Q: What is the target, and where does the binder sit?

A: It is an archaeal DUF192 domain-containing protein. The site is a largely hydrophobic patch of loops and strands, and the binder is a nanobody. All structures and binding outcomes here are computed, not measured.

Q: The target sequence is: MNFYINFKNNNLKVTRKIKISNVKKLSWFQKVIGLMFSSREKAKALLFEFEKPTKMSYTSLFVFFPFIIIWLDSSNNVLDFRKAIPFTFNIPSRKLYKKALEIPFNSNYEEIIKKILNSRR

The starting nanobody is: QVQLQESGGGLVQAGGSLRLSCAASGSSISDYSMGWYRQAPGKQRELVAHSKSETILLYADSVKGRFTISRDNAKNTVYLQMNSLKPEDTAVYYCNAALIINGLIVENYWGQGTQVTVSS

Folding the sequences together gives this model.
């Protein structure tokens, strides 16, 4: 599916909207592998949705390629984002979040990753 | 709740071997990804070895070929066999039990640590 995220300024105005193509929606509690043990070039962006706000940490212990993790509120506004390198046990969120998006560093997402990294605000 | 107790640390000369044990209580280790981490003074805690299953193992590059993680489900215990020890391996070694679902750390437990000191 296509998925849209919003970057907001300090006045809560949307300053940039980014489309991410080829997103797979997963529930966080399903026993699926996610990005773990995936082929880098075949990996899809993954969307996780929670019923209630959470601070659960992510890990890249069994992910063999870098990815971007994006923490979102219920309206798809970006709360924070981070580059995750492989074999990192704890990748904590600084804020309560409702959704998270993992985007693999591969050829399918290279341009989108550049846009996200340039949207540091 | 899982409780973890490490043992088997100590002082050893370079080139020597040690075997660390991590005894778990409160739950079966078969339900968890089990691992060993280490922390030298003034440094961040770093991965040494992690076992998602009996066949799915991960080692830090610095210990590959020298260290082996293994499990004994009957004793509810995880081991780290450390061979060809170097002074750089000097650290406090921590056992970890983690329940990981889709890259999320849902449960996370640490032992108190055991000191390993490798002299030249």
């Amino acid at each position: 599916m296509n998925f849209y995220i919003n970057f907001k300024n300090n006045n809560l105005k949307v300053t940039r909207k980014i489309k991410i193509s080829n997103v797979k929606k997963l529930s966080w509690f399903q026993k699926v592998i996610g990005l773990m043990f995936s082929s880098r070039e075949k990996a899809k962006a993954l969307l996780f949705e929670f019923e209630k706000p959470t601070k659960m940490s992510y890990t890249s212990l069994f992910v063999f390629f870098p990815f971007i993790i994006i923490w979102l509120d219920s309206s798809n506004n970006v709360l924070d984002f981070r580059k995750a390198i492989p074999f990192t046990f704890n990748i904590p969120s600084r804020k309560l979040y409702k959704k998270a998006l993992e985007i693999p560093f591969n050829s399918n997402y290279e341009e989108i990753i550049k846009k996200i990294l340039n949207s540091r605000r | 709740q899982v409780q973890l107790q490490e043992s088997g640390g100590g002082l050893v000369q370079a080139g020597g071997s040690l075997r660390l044990s991590c005894a778990a209580s409160g739950s079966s280790i078969s339900d968890y990804s089990m691992g060993w981490y280490r922390q030298a003074p003034g440094k961040q805690r770093e991965l040494v070895a992690h076992s998602k299953s009996e066949t799915i193992l991960l080692y830090a590059d610095s210990v590959k070929g020298r260290f082996t993680i293994s499990r004994d489900n009957a004793k509810n215990t995880v081991y780290l066999q450390m061979n060809s020890l170097k002074p750089e391996d000097t650290a406090v070694y921590y056992c970890n039990a983690a329940l990981i679902i889709n890259g999320l750390i849902v449960e996370n437990y640490w032992g108190q640590g055991t000191q390993v000191t490798v002299s030249s």

How do they meet?

A: With each chain numbered sequentially, not by an antibody scheme, CDR3 runs along target Ser57 to Thr59 and reaches Trp28. CDR2 covers target Phe37, Leu61 and Phe62, while framework and CDR3 residues surround target Phe89. Each step is compared with the running best, initially this design.

Q: Is the lysine 52 to leucine variant worth synthesizing for tighter binding?

A: No, it is predicted to bind worse. In CDR2, Lys52 rests against target Phe37 and Phe62. Leucine might seem to suit those rings, but the variant has no reliable pose to explain the loss.

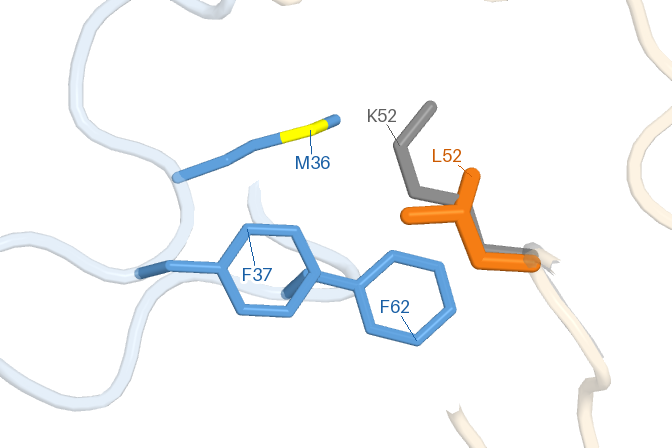
Lysine 52 to leucine, old side chain gray and new orange, with target Met36, Phe37 and Phe62 in blue. Each close-up shows one of several predicted models, with close polar atoms joined by dashes; the text goes by what most predictions agree on, which may be fewer bonds.

Q: Is leucine 104 to serine worth pursuing?

A: No, predicted binding is far worse. Leu104 in CDR3 nestles among target Trp28, Phe50, Met56 and Tyr58. The variant cannot be placed confidently, probably because small, polar serine leaves that hydrophobic pocket unfilled.

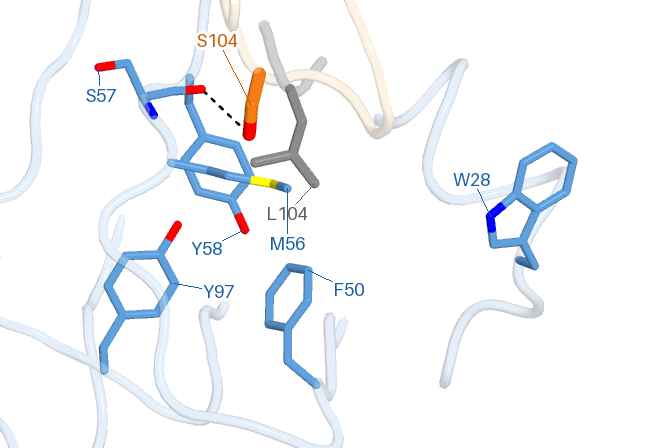
Leucine 104 to serine, with target Trp28, Phe50, Met56 and Tyr58.

Q: Does glycine 103 to histidine raise, lower or preserve binding?

A: It preserves predicted binding, so glycine stays. Histidine keeps this CDR3 position's backbone hydrogen bond to target Thr59 and adds bonds to target Glu102 and the backbone of Ile33, Leu35 and Met36. The cost of burying a polar ring may cancel those gains.

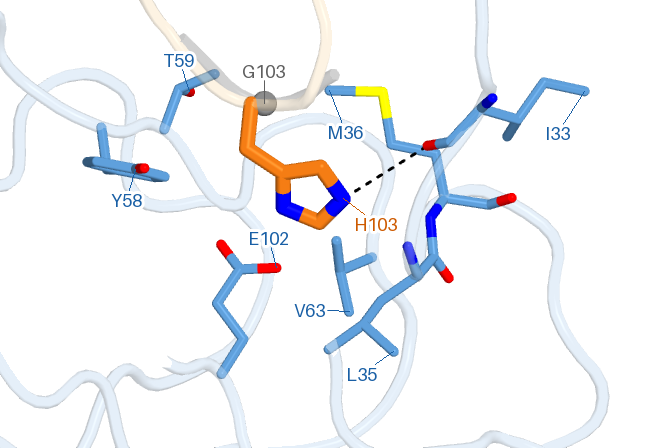
Glycine 103 to histidine, with target Ile33, Leu35, Met36, Thr59 and Glu102.

Q: Would isoleucine 100 to threonine be worth making?

A: Probably not; computed binding looks unchanged. Ile100 in CDR3 lies against target Met36 and Thr59, which threonine only grazes. A new hydrogen bond from binder Asn102 to the backbone of target Trp28 may compensate. Isoleucine stays.

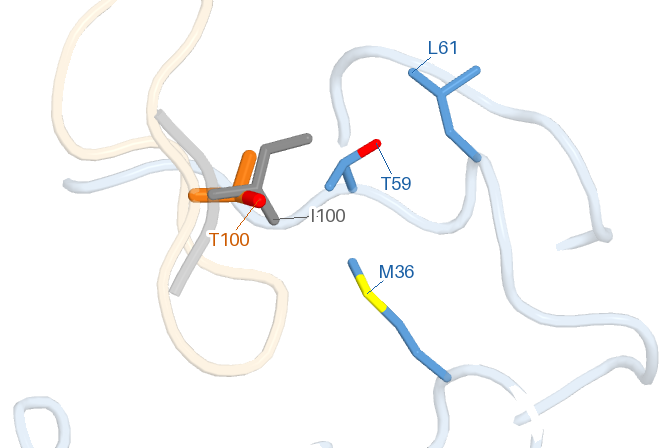
Isoleucine 100 to threonine, with target Met36, Thr59 and Leu61.

Q: Is isoleucine 101 to glycine worth following up?

A: No, it is expected to bind worse. Ile101 in CDR3 contacts target Trp28 and Phe29, and the variant's placement is uncertain. Glycine removes the side chain that meets those rings and may also loosen the loop.

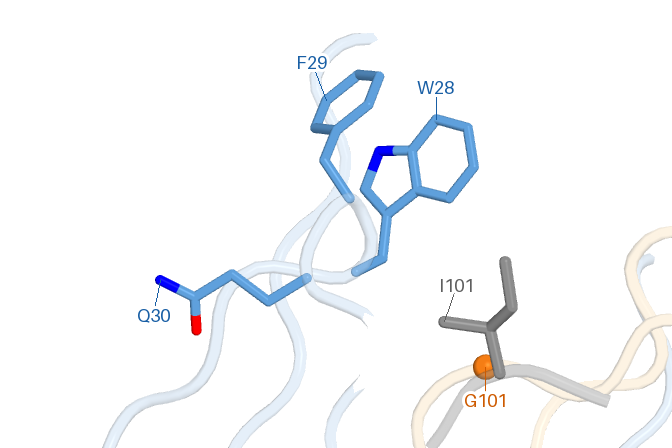
Isoleucine 101 to glycine, with target Trp28, Phe29 and Gln30.

Q: What does asparagine 102 to isoleucine do to binding?

A: It lowers predicted binding. Asn102 in CDR3 touches target Phe48 and hydrogen-bonds to the backbone of target Ser27. No dependable pose emerges, but isoleucine's side chain cannot form such a bond, which may matter.

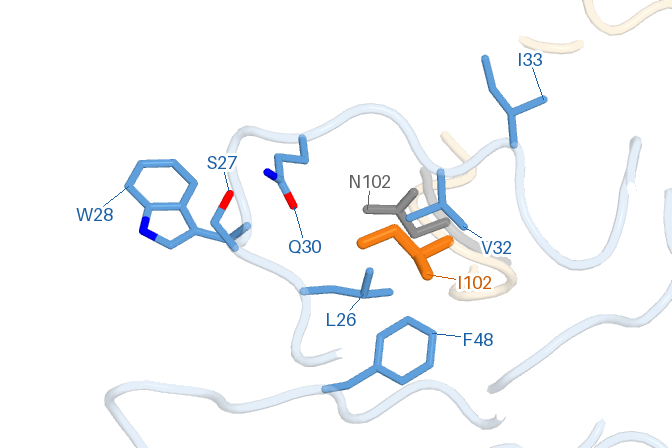
Asparagine 102 to isoleucine, with target Ser27, Trp28 and Phe48.

Q: Is asparagine 102 to aspartate worth synthesizing?

A: No, modelled binding is worse, and the pose is uncertain. Aspartate keeps asparagine's shape but trades its hydrogen-bond donor for a negative charge, plausibly a poor match for the target's backbone carbonyls and Phe48.

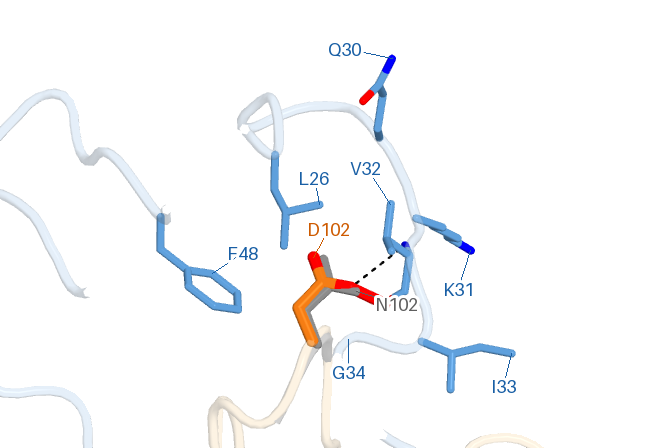
Asparagine 102 to aspartate, with target Gln30, Val32 and Phe48.

Q: Should I pursue isoleucine 105 to threonine?

A: No, it is predicted to bind far worse. Ile105 in CDR3 pairs its backbone with target Ser57 and leans on target Tyr58, Thr59 and Phe89. The variant has no trustworthy pose. Threonine could make the same backbone bond, so lost hydrophobic bulk is the likelier cause.

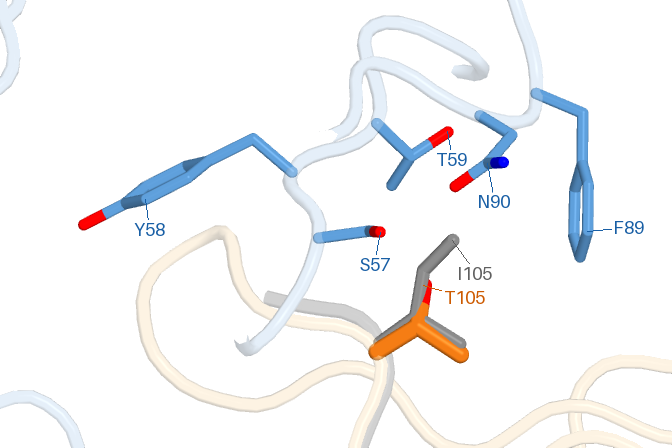
Isoleucine 105 to threonine, laid onto the earlier design's pose, with target Ser57, Tyr58, Thr59 and Phe89.

Q: Does alanine 98 to leucine raise, lower or preserve binding?

A: It raises predicted binding greatly, making this the running best. Both side chains reach from CDR3 to target Phe89, but leucine probably fills the space beside the ring better. Binder Ile100 gains contact with target Phe62, while binder Leu47, Lys52 and Ile105 lose touch with target Leu61, Phe37 and Phe89, respectively.

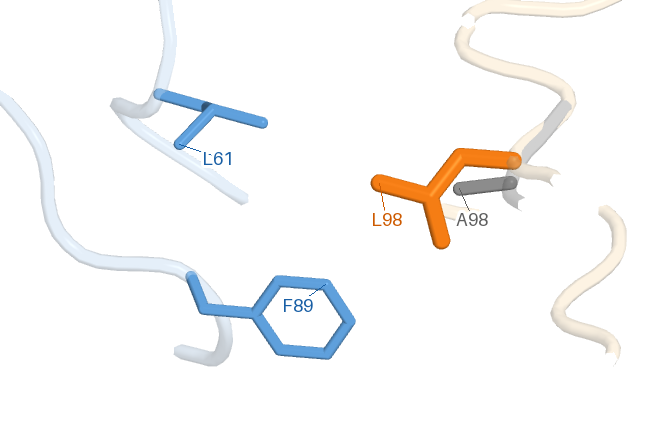
Alanine 98 to leucine, with target Leu61 and Phe89.

Q: With binder Leu98 in place, is isoleucine 56 to threonine worth making?

A: Probably not; predicted binding is about the same, so isoleucine stays. Ile56 in CDR2 now meets target Phe37 and Phe62. Threonine keeps only Phe37, suggesting that the other contact is dispensable here.

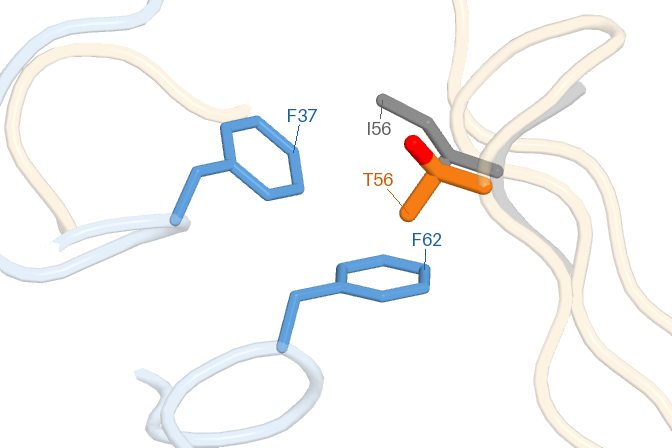
Isoleucine 56 to threonine, with target Phe37 and Phe62.

Q: Is asparagine 96 to valine worth pursuing?

A: No, computed binding is far worse. Asn96, at the base of CDR3, sits against target Phe89, which valine scarcely reaches. Binder Ile105 regains that ring, while binder Ile100 trades target Phe62 for Met36. Reach and shape may matter more here than hydrophobicity.

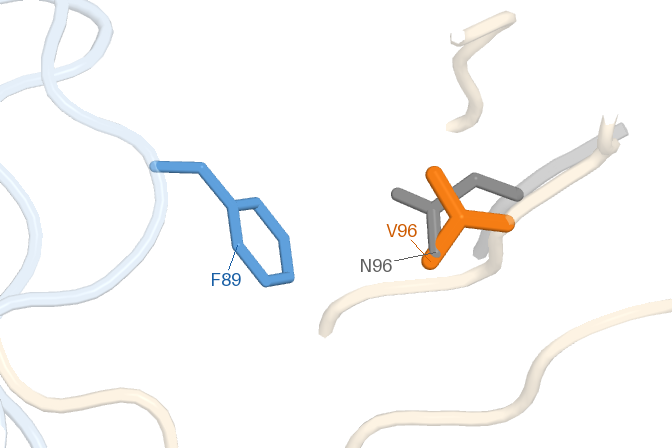
Asparagine 96 to valine, with target Phe89.

Q: How does asparagine 102 to tryptophan affect binding?

A: It lowers predicted binding sharply. In the running best, Asn102 touches target Leu26 and Phe48 and pairs its backbone with target Val32. Tryptophan spreads onto target Gln30, Gly34 and Leu46, bonding to the Gln30 backbone instead. Its bulk may push the loop out of position despite the wider contact.

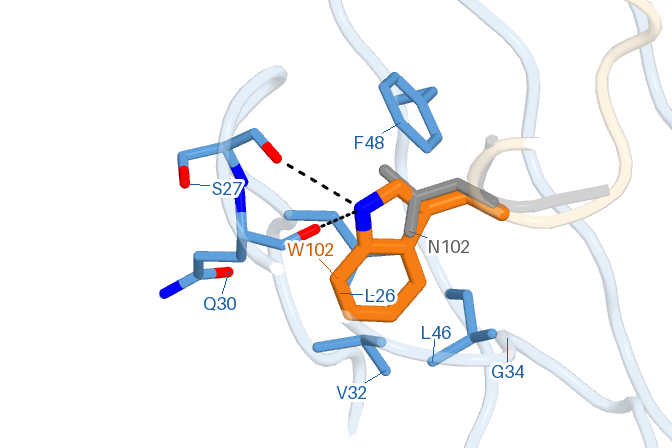
Asparagine 102 to tryptophan, with target Leu26, Gln30, Val32, Leu46 and Phe48.

Q: Would leucine 98 to phenylalanine merit synthesis?

A: No, it is expected to bind far worse. Binder Leu98 fits against target Phe89, whereas the variant finds no convincing pose. The space seems to want more than alanine but less than a rigid aromatic ring.

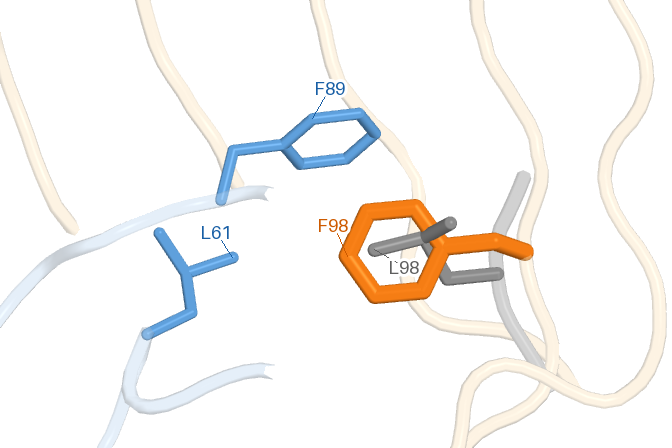
Leucine 98 to phenylalanine, with target Leu61 and Phe89.

Q: Is glycine 103 to glutamate worth following up?

A: Yes, it is predicted to bind better and becomes the running best. Glutamate keeps the backbone bond to target Thr59, lies against target Gly34, Tyr58 and Val63, and hydrogen-bonds to the backbone of target Leu35 and Met36. Histidine reaches that backbone too, without benefit in the starting design, so a carboxylate may suit its amide groups better. That apparently outweighs the like charge of nearby target Glu102.

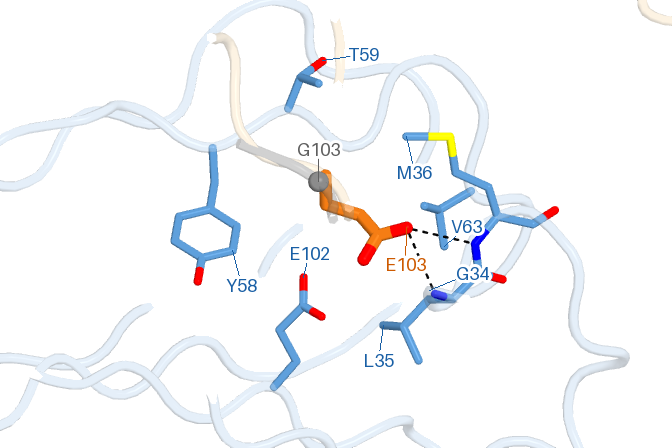
Glycine 103 to glutamate, with target Leu35, Met36, Thr59 and Glu102.

Q: With binder Leu98 and Glu103 carried forward, does asparagine 102 to arginine raise, lower or preserve binding?

A: It lowers modelled binding. Binder Asn102 now bonds to the backbone of target Trp28 and Gln30. Arginine keeps those bonds and adds one to target Ser27, but binder Ile56 and Leu58 lose target Phe62, and binder Ile101 loses target Phe29. Fitting the longer side chain seems to cost packing elsewhere.

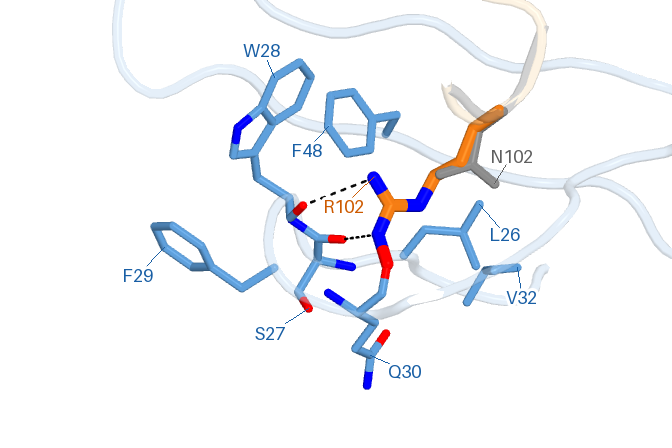
Asparagine 102 to arginine, with target Ser27, Trp28, Phe29 and Gln30.

Q: Is glutamate 103 to tryptophan worth synthesizing?

A: No, predicted binding is worse. Tryptophan retains the backbone bond to target Thr59 and reaches target Phe67, but gives up the hydrogen bonds to target Leu35 and Met36. Aromatic bulk apparently cannot replace them.

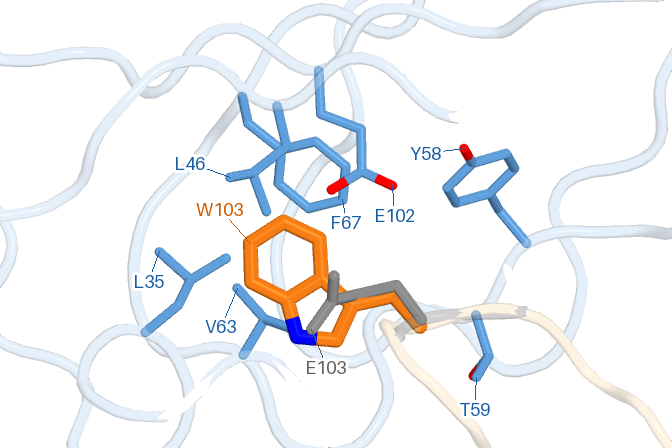
Glutamate 103 to tryptophan, with target Leu35, Thr59, Phe67 and Glu102.

Q: Which design is best overall?

A: The one with two changes, alanine 98 to leucine and glycine 103 to glutamate. It is predicted to bind far better than the start, with moderate confidence in the modelled interface.

Its sequence is: QVQLQESGGGLVQAGGSLRLSCAASGSSISDYSMGWYRQAPGKQRELVAHSKSETILLYADSVKGRFTISRDNAKNTVYLQMNSLKPEDTAVYYCNALLIINELIVENYWGQGTQVTVSS

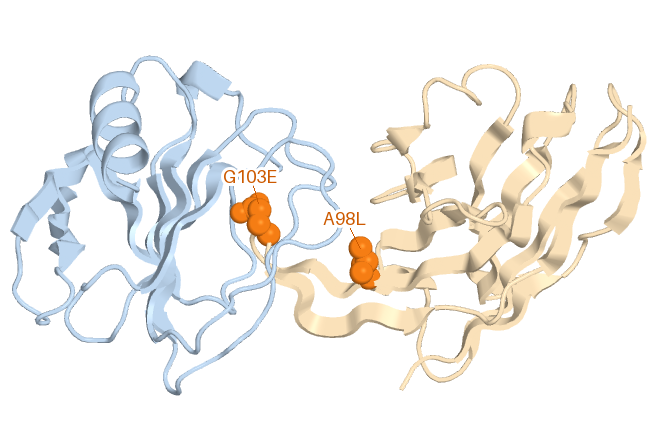
The whole final complex, target pale blue and binder pale orange, with side chains that differ from the start as orange spheres.

Q: What does this target want from a binder?

A: The predictions favor a CDR3 that pairs its backbone with target Ser57 and Thr59 and presents hydrophobic side chains: Ile101 and especially Leu104 and Ile105. Beside target Phe89, they favor leucine at binder position 98 and asparagine at 96. Against the target's loop backbone, they prefer compact, neutral asparagine at binder position 102 and glutamate at 103. Binder positions 56 and 100 tolerate threonine without gain.

In the binder, they argue against shrinking the hydrophobic anchors, putting aromatic bulk at 98, 102 or 103, or swapping Lys52, Asn96 or Asn102 for the aliphatic residues tried. Extra contacts alone do not ensure better predicted binding; each side chain's size and chemistry must suit its spot.